# Antibody Fv design against a DUF3263 domain-containing protein

The binder covers a mostly helical surface of a DUF3263 domain-containing protein from Actinomycetota. Arginines and acidic residues lie among aromatic side chains there, and a short loop between helices offers its backbone for hydrogen bonding.

Target sequence: MVSVDDPATEASDLADREQRILAFERQWWKLEGSKEQAIRNEFGFSPTRYYQLLNGLVDRPEALAYDPMTVKRLRRLRANRRRQRTARQLGIQL

Starting Fv: VH: QVQLQQPGAELVKPGASVKLSCKASGYTFTDHAINWVKQRPGQGLEWIGNIDPYDGDANYNERFKSKATLTVDTSSSTAYMQLSSLTSDDSAVYYCARLSVVTSGLDYWGQGTLVTVSA VL: EIVMTQAAPSVPVTPGESVSISCRSSKSLDGGVLGGLLYWFLQRPGQSPQLLIYRISNRASGVPDRFSGSGSGTAFTLRISRVEAEDVGVYYCLQGLESPRTFGAGTKLELK

Folding the sequences together gives this model.
Amino acid sequence: MVSVDDPATEASDLADREQRILAFERQWWKLEGSKEQAIRNEFGFSPTRYYQLLNGLVDRPEALAYDPMTVKRLRRLRANRRRQRTARQLGIQL
Amino acid sequence: QVQLQQPGAELVKPGASVKLSCKASGYTFTDHAINWVKQRPGQGLEWIGNIDPYDGDANYNERFKSKATLTVDTSSSTAYMQLSSLTSDDSAVYYCARLSVVTSGLDYWGQGTLVTVSA
Amino acid sequence: EIVMTQAAPSVPVTPGESVSISCRSSKSLDGGVLGGLLYWFLQRPGQSPQLLIYRISNRASGVPDRFSGSGSGTAFTLRISRVEAEDVGVYYCLQGLESPRTFGAGTKLELK
């Protein structure tokens, strides 16, 4: 019998690391230095590792519930980048 | 429980190299950077560099970039630091320490390896 | 690179007293994305350093509440209320804002 308070992994809190990644995304623009250097200083991650984690995190429902403004902003930015990449790949002007 | 295990001592000759190990247990090795710190006898702490075990991305204090090389072996959950062209100035205790992804602090430290470079 | 200065190399203390240990940075540490990246460590005789305080004022897990940190900008303080015998050792501050990470020279706490 499964308790209502323990549905699978979706009932788990957003992990502390993931909360910190969202907090970092909310605030990094105030930084005078390189975002990539700040990622290394704060997390010890390579930028490749960091963006892999961020990209997966942005799609998760618990991330949206935790910080909806940041997640919605990040989703918009990603969609814009994908739209621009598609336009370049097609190379066709109307 | 999180542990970083280091050998207690290494005796080496001037001009040689030594490879110091730091074996991690009690956590997912690839989730936390490993930092290396030097402490000469009776002196303070000096940061050497760090490494992301996920992909081996290493960053060095410029003072050590020609002395130290950081690597990892993820299959054994072990970080390594090779010190080259050893001199008496390299005689020290060398610590590995884990970076917390929550606090950005060095939350767990190895017991340190005493490197003695004998003339 | 950021220079960390602990002006007092040692501080004698009687058990039960309160003491403050100072650390200053050559550059403001307020620029950290997630707060000031200033940390305090205790190295007891014959032991590895132990994290006491992270991000200026937060106690690490298992650290008694008689340890507290404060400060901003370039000036930081570790306060130890009701000093006990096990508090003897060398206290180091560390900045994590810029590479290379840099420690202060340490302040030795000694019982009188």

Residues are numbered sequentially along each chain, not by an antibody scheme. All structures and binding outcomes here are computed predictions, not measurements. Each candidate is built on and compared with the incumbent, the best design so far.

## 1. Light-chain G96→D

Light-chain G96→D, in CDR-L3, makes predicted binding far weaker. The glycine only grazes target N41, and with aspartate the model cannot place the binder reliably. This spot may lack room for a side chain, particularly a charged one.

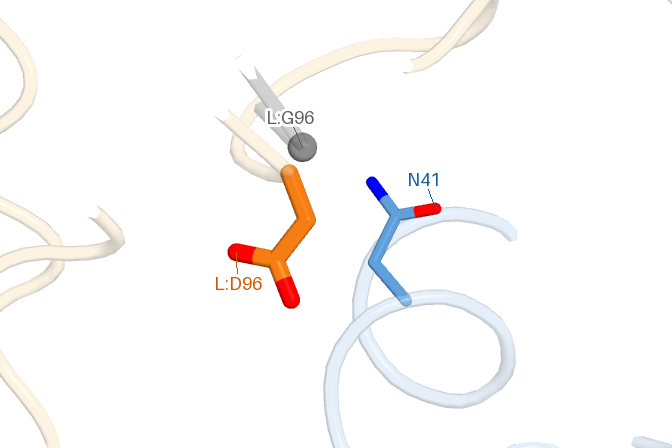
Light-chain G96→D beside target N41, with the old residue in gray, the new side chain in orange and the target in blue. Each close-up shows one of several predicted models, with close polar atoms joined by dashes; a bond that most other predictions lack is treated as absent in the text.

## 2. Light-chain G32→R

With light-chain G32→R in CDR-L1, the candidate scores below the incumbent. Glycine makes only marginal contact with target E42, whereas arginine rests against target L31. However, light-chain V33 loses its backbone hydrogen bond to target E42, and light-chain L34 leaves target A23. Accommodating arginine appears to shift the loop at its neighbors' expense.

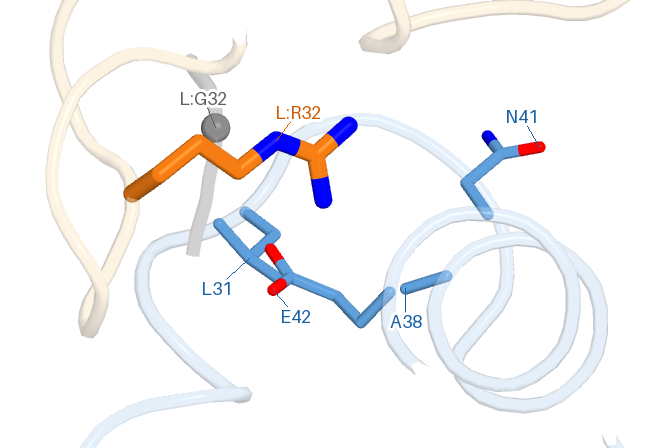
Light-chain G32→R with target L31, A38, N41 and E42.

## 3. Light-chain L37→Q

Light-chain L37→Q, also in CDR-L1, raises predicted affinity and is carried forward. Leucine lies against target E42 but offers its carboxylate no polar partner. Glutamine is similar in size and donates a hydrogen bond to E42, which probably accounts for the gain.

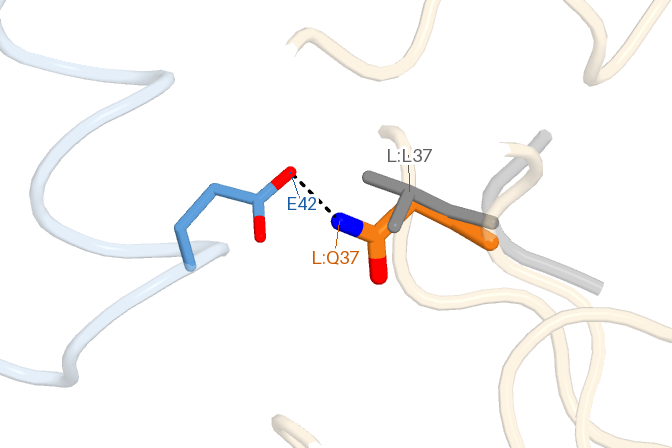
Light-chain L37→Q next to target E42.

## 4. Heavy-chain V102→T

Heavy-chain V102→T, in CDR-H3, leaves predicted binding about the same, so valine stays. Both residues sit against target D16 and hydrogen-bond to target R20 through their backbone. Threonine has nearly the shape of valine, and its hydroxyl finds no new partner on the target.

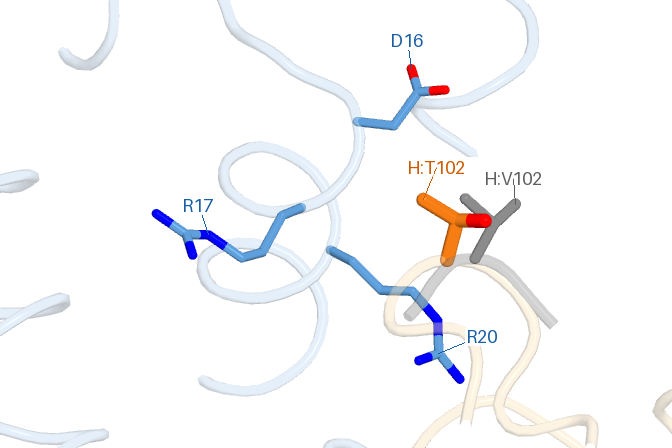
Heavy-chain V102→T with target D16, R17 and R20.

## 5. Heavy-chain V101→K

After heavy-chain V101→K in CDR-H3, predicted affinity falls sharply. Valine nestles against target R17 and F45. Lysine keeps the backbone hydrogen bond to target R20 and still touches R17, but loses F45 and brings a positive charge close to that arginine. Heavy-chain S104 also stops packing against target E42. Repulsion and lost nonpolar contact probably both contribute.

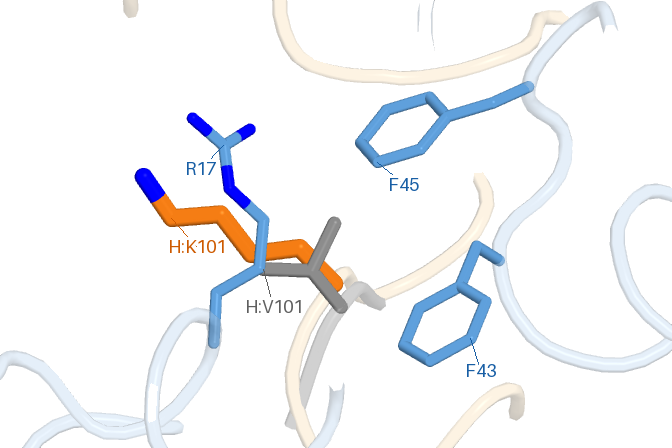
Heavy-chain V101→K among target R17, F43 and F45.

## 6. Heavy-chain Y54→R

The candidate with heavy-chain Y54→R, in CDR-H2, is expected to be a weaker binder. Tyrosine lies against target R49 and hydrogen-bonds to target Q52. Arginine still reaches R49, but gives up the hydrogen bond and puts like charges together. An aromatic ring, which can interact favorably with a cation, seems the better neighbor for R49.

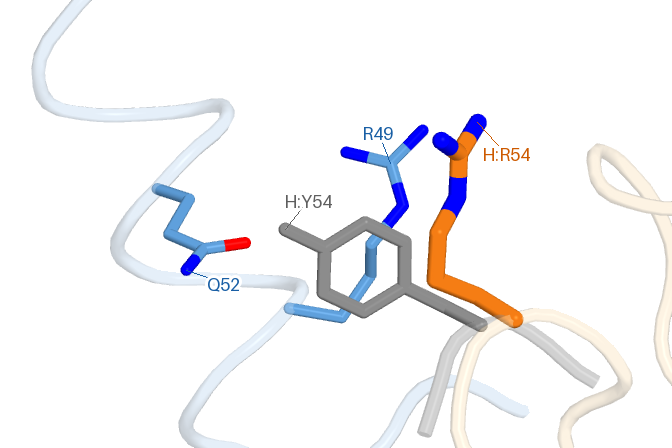
Heavy-chain Y54→R with target R49 and Q52.

## 7. Heavy-chain V102→I and light-chain S99→D

Combining heavy-chain V102→I in CDR-H3 with light-chain S99→D in CDR-L3 gives stronger predicted binding, and both changes enter the incumbent. Isoleucine retains the contact with target D16 and the backbone hydrogen bond to target R20, and extends to target R17. The aspartate, like the serine before it, only skims target Q37 and N41. The added packing is a plausible cause, but neither change is tested alone.

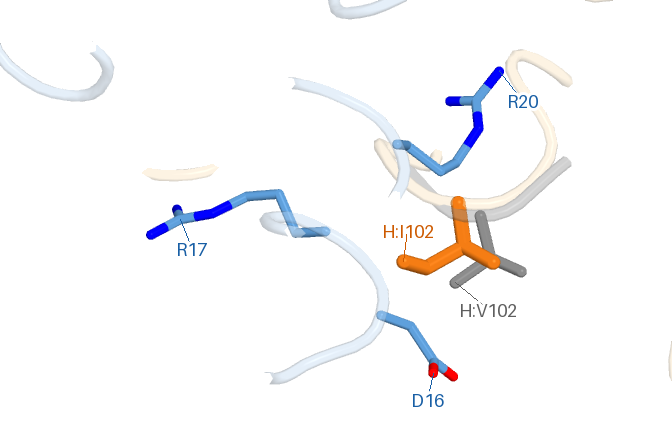
Heavy-chain V102→I with target D16, R17 and R20.

## 8. Heavy-chain V101→I and S104→D, light-chain D99→K

This candidate joins heavy-chain V101→I and S104→D in CDR-H3 to light-chain D99→K in CDR-L3, and scores far below the incumbent. No dependable binding geometry emerges.

In the incumbent, heavy-chain S104 hydrogen-bonds to target R20 and E42, so aspartate there could be repelled by E42. Isoleucine might crowd the space beside target R17 and F45, while the lysine reverses a charge at the interface's edge. Their effects cannot be separated.

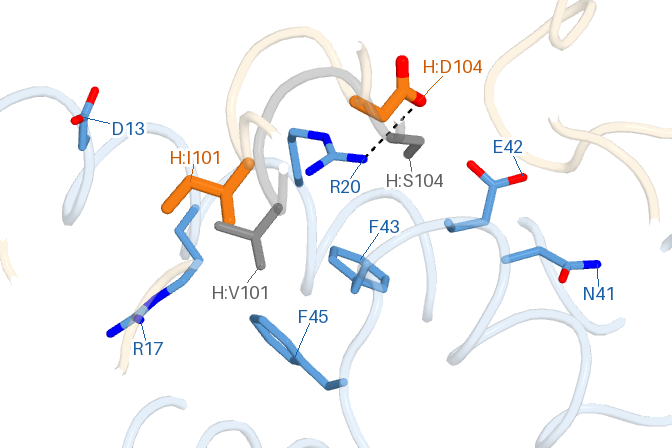
Heavy-chain V101→I and S104→D amid target residues including R17, R20, E42 and F45.

## 9. Heavy-chain D52→N

With heavy-chain D52→N in CDR-H2, predicted affinity is lower. Aspartate touches target F45 and hydrogen-bonds to the backbone of target S46. Asparagine bonds to the backbone of target G44 instead, and the salt bridge between heavy-chain D31 and target R49 disappears. Exchanging an acceptor oxygen for a donor group may alter how CDR-H2 sits on the target's loop.

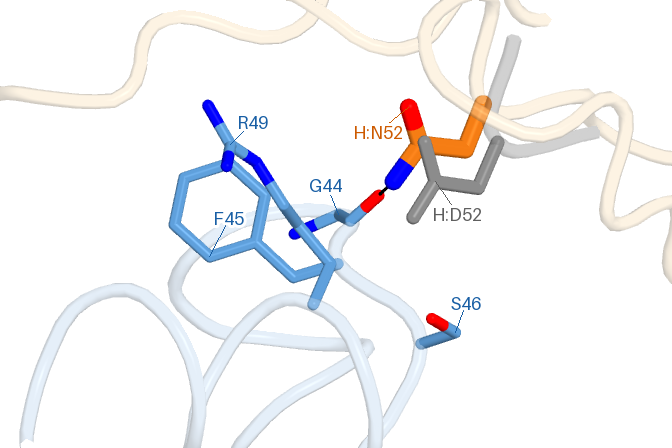
Heavy-chain D52→N with target G44, F45, S46 and R49.

## 10. Light-chain V33→H

Light-chain V33→H, in CDR-L1, weakens predicted binding greatly. Valine fits into a largely hydrophobic patch formed by target F24, Q27, W28 and L31, while its backbone hydrogen-bonds to target E42. Histidine also bonds to E42, but keeps only L31 from the patch. Its larger, more polar ring probably cannot settle where valine does.

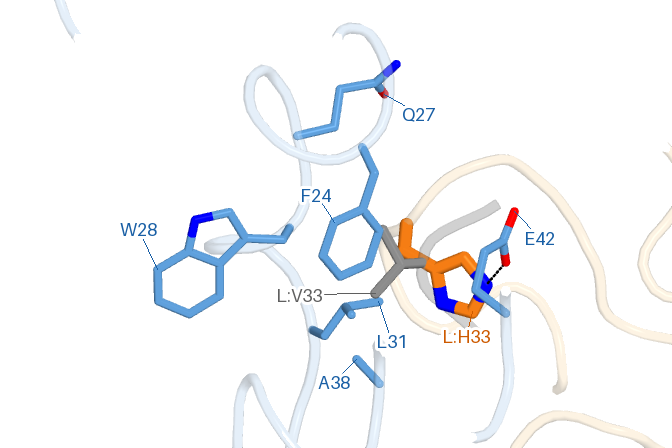
Light-chain V33→H with target F24, Q27, W28, L31, A38 and E42.

## 11. Heavy-chain I102→E

When heavy-chain I102→E is made in CDR-H3, predicted affinity falls. The backbone hydrogen bond to target R20 survives, but packing against target R17 is lost, and the new carboxylate sits against target D16. Despite the nearby arginines, repulsion from D16 seems to make this a poor place for an acid.

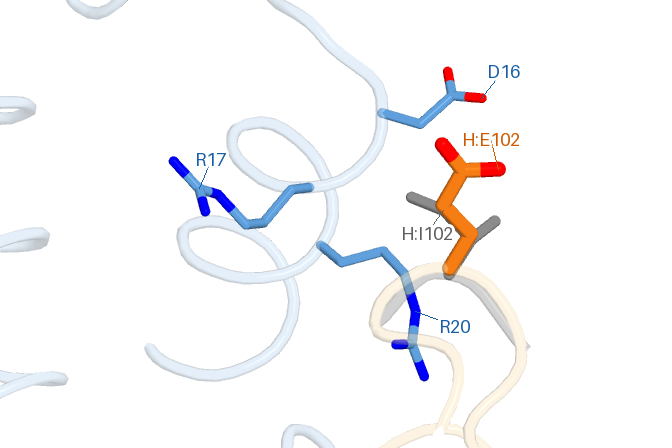
Heavy-chain I102→E with target D16, R17 and R20.

## 12. Heavy-chain S104→P

Heavy-chain S104→P, in CDR-H3, is expected to give a much weaker binder. Serine hydrogen-bonds to target R20 and to both the side chain and backbone of target E42. With proline, the binder's placement becomes uncertain. Proline has neither a hydroxyl nor a backbone NH and restricts loop shape, any of which could undo that network.

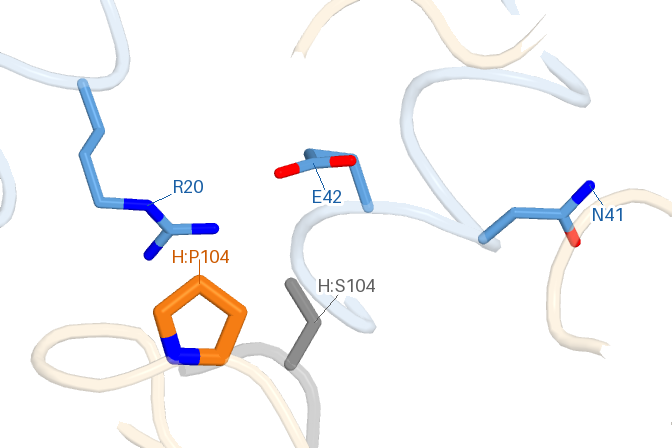
Heavy-chain S104→P near target R20, N41 and E42.

## 13. Heavy-chain Y54→E and L99→G, light-chain G96→I

Heavy-chain Y54→E in CDR-H2, heavy-chain L99→G in CDR-H3 and light-chain G96→I in CDR-L3 together leave predicted affinity far lower. The model finds no convincing complex.

The changes remove the ring that meets target R49, strip away the leucine that rests on target F43, and add bulk near target N41. The last echoes candidate 1, but any of the three could be responsible.

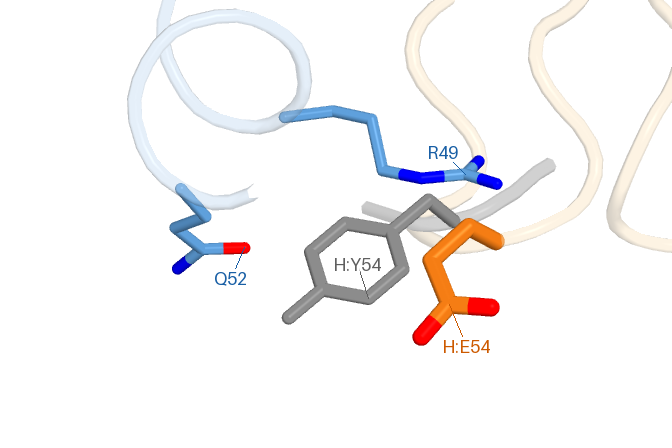
Heavy-chain Y54→E with target R49 and Q52.

## 14. Light-chain L34→W

The candidate carrying light-chain L34→W in CDR-L1 scores below the incumbent. By this stage, leucine contacts target R20, A23, F24 and E42, with a backbone hydrogen bond to E42. Tryptophan keeps the packing and also reaches target V4, but the hydrogen bond is gone. The double ring may be too bulky to fit without displacing the loop.

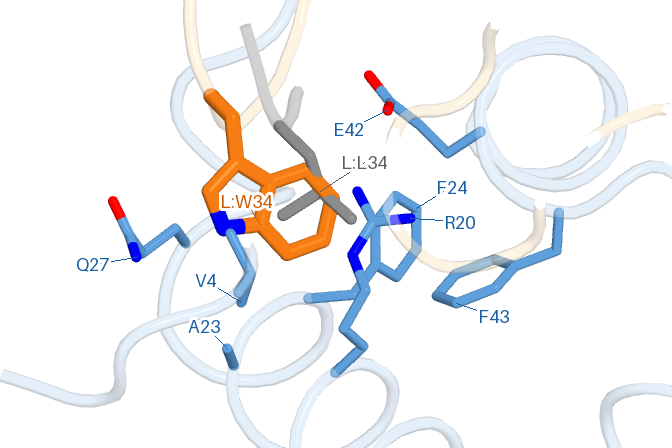
Light-chain L34→W amid target residues including V4, R20, A23, F24 and E42.

## 15. Heavy-chain H32→N, light-chain L34→F and R101→Y

With heavy-chain H32→N in CDR-H1, light-chain L34→F in CDR-L1 and light-chain R101→Y in CDR-L3, predicted affinity rises. All three are carried forward.

The incumbent's light-chain R101 merely brushes target N41, whereas tyrosine packs against it and hydrogen-bonds to target Q37 and N41. Phenylalanine covers the same target residues as leucine but, like tryptophan, lacks the backbone bond to target E42. Heavy-chain position 32 makes no persistent target contact in either form.

Elsewhere, new packing appears between heavy-chain Y54 and target Q52, heavy-chain V101 and target F43, and light-chain V33 and target E42. The new tyrosine offers the most visible explanation, although no candidate isolates its contribution.

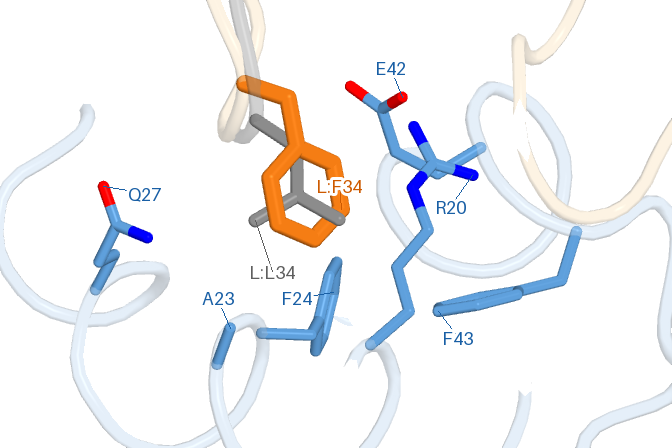
Light-chain L34→F with target R20, A23, F24, Q27, E42 and F43.

## 16. Heavy-chain S104→E and light-chain G32→A

Pairing heavy-chain S104→E in CDR-H3 with light-chain G32→A in CDR-L1 makes predicted binding far weaker. The complex is no longer modelled with confidence. Glutamate would put a longer, negative side chain where serine bonds to target E42, and alanine could disturb the loop near target L31 and E42. Both positions have fared poorly when changed alone, so either may contribute.

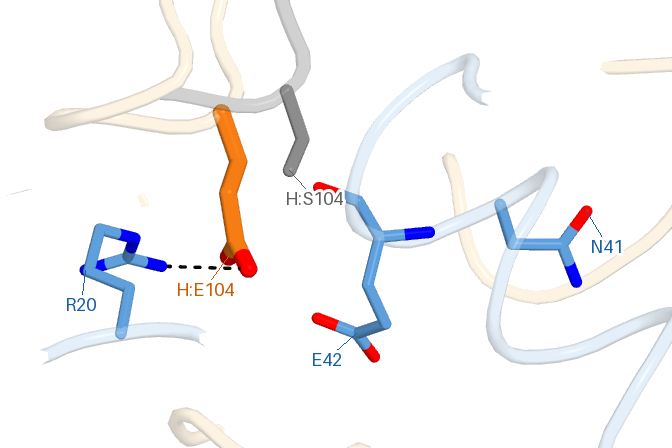
Heavy-chain S104→E near target R20, N41 and E42.

## 17. Heavy-chain D52→W

Heavy-chain D52→W, in CDR-H2, scores far below the incumbent. Aspartate fits against target F45 and bonds to the backbone of target S46, while the tryptophan variant has no well-defined bound position. The large ring cannot accept that hydrogen bond and probably crowds the target's loop.

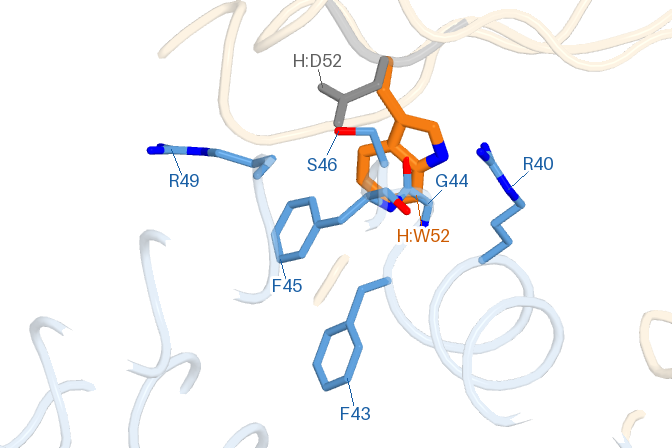
Heavy-chain D52→W laid onto the incumbent's pose, with target R40, F43, G44, F45, S46 and R49.

## The final design

Candidate 15 is the best overall, with a confidently modelled interface and far stronger predicted binding than the starting Fv. It carries heavy-chain H32→N and V102→I, and light-chain L34→F, L37→Q, S99→D and R101→Y.

Final Fv: VH: QVQLQQPGAELVKPGASVKLSCKASGYTFTDNAINWVKQRPGQGLEWIGNIDPYDGDANYNERFKSKATLTVDTSSSTAYMQLSSLTSDDSAVYYCARLSVITSGLDYWGQGTLVTVSA VL: EIVMTQAAPSVPVTPGESVSISCRSSKSLDGGVFGGQLYWFLQRPGQSPQLLIYRISNRASGVPDRFSGSGSGTAFTLRISRVEAEDVGVYYCLQGLEDPYTFGAGTKLELK

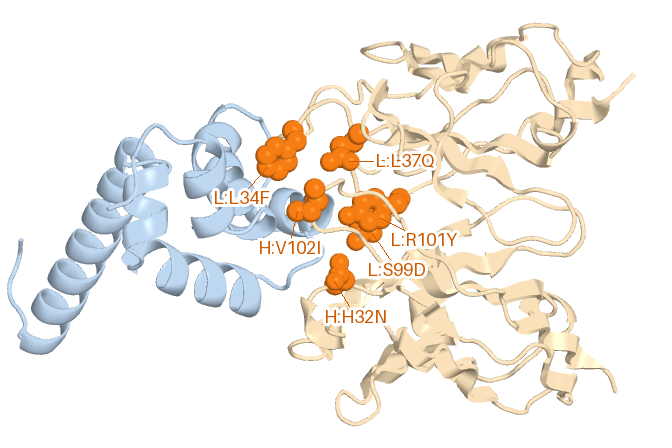
The whole final complex, with the target in pale blue, the binder in pale orange and side chains that differ from the start as orange spheres.

## What this target wants from a binder

The predictions favor compact nonpolar side chains on the target's aromatic patches: light-chain V33 against target F24 and W28, and heavy-chain V101 against target F43 and F45. Light-chain position 34 accommodates leucine or phenylalanine, and heavy-chain position 102 takes an uncharged, branched residue. Phenylalanine and isoleucine at these sites are supported only in combination with other changes.

Around target N41 and E42, neutral hydrogen-bonding side chains fare best: heavy-chain S104, light-chain Q37 and, with less direct evidence, light-chain Y101. Heavy-chain D52 suits the backbone of the target's loop, and heavy-chain Y54 suits target R49 and Q52. Heavy-chain D31 and D57 form salt bridges with target R17 and R40 respectively, though no candidate varies them.

The predictions disfavor introducing positive charge beside target R17 or R49, or negative charge beside target D16 and probably E42. They also argue against histidine at light-chain 33, proline at heavy-chain 104, tryptophan at heavy-chain 52 or light-chain 34, and replacing the glycines at light-chain 32 and 96.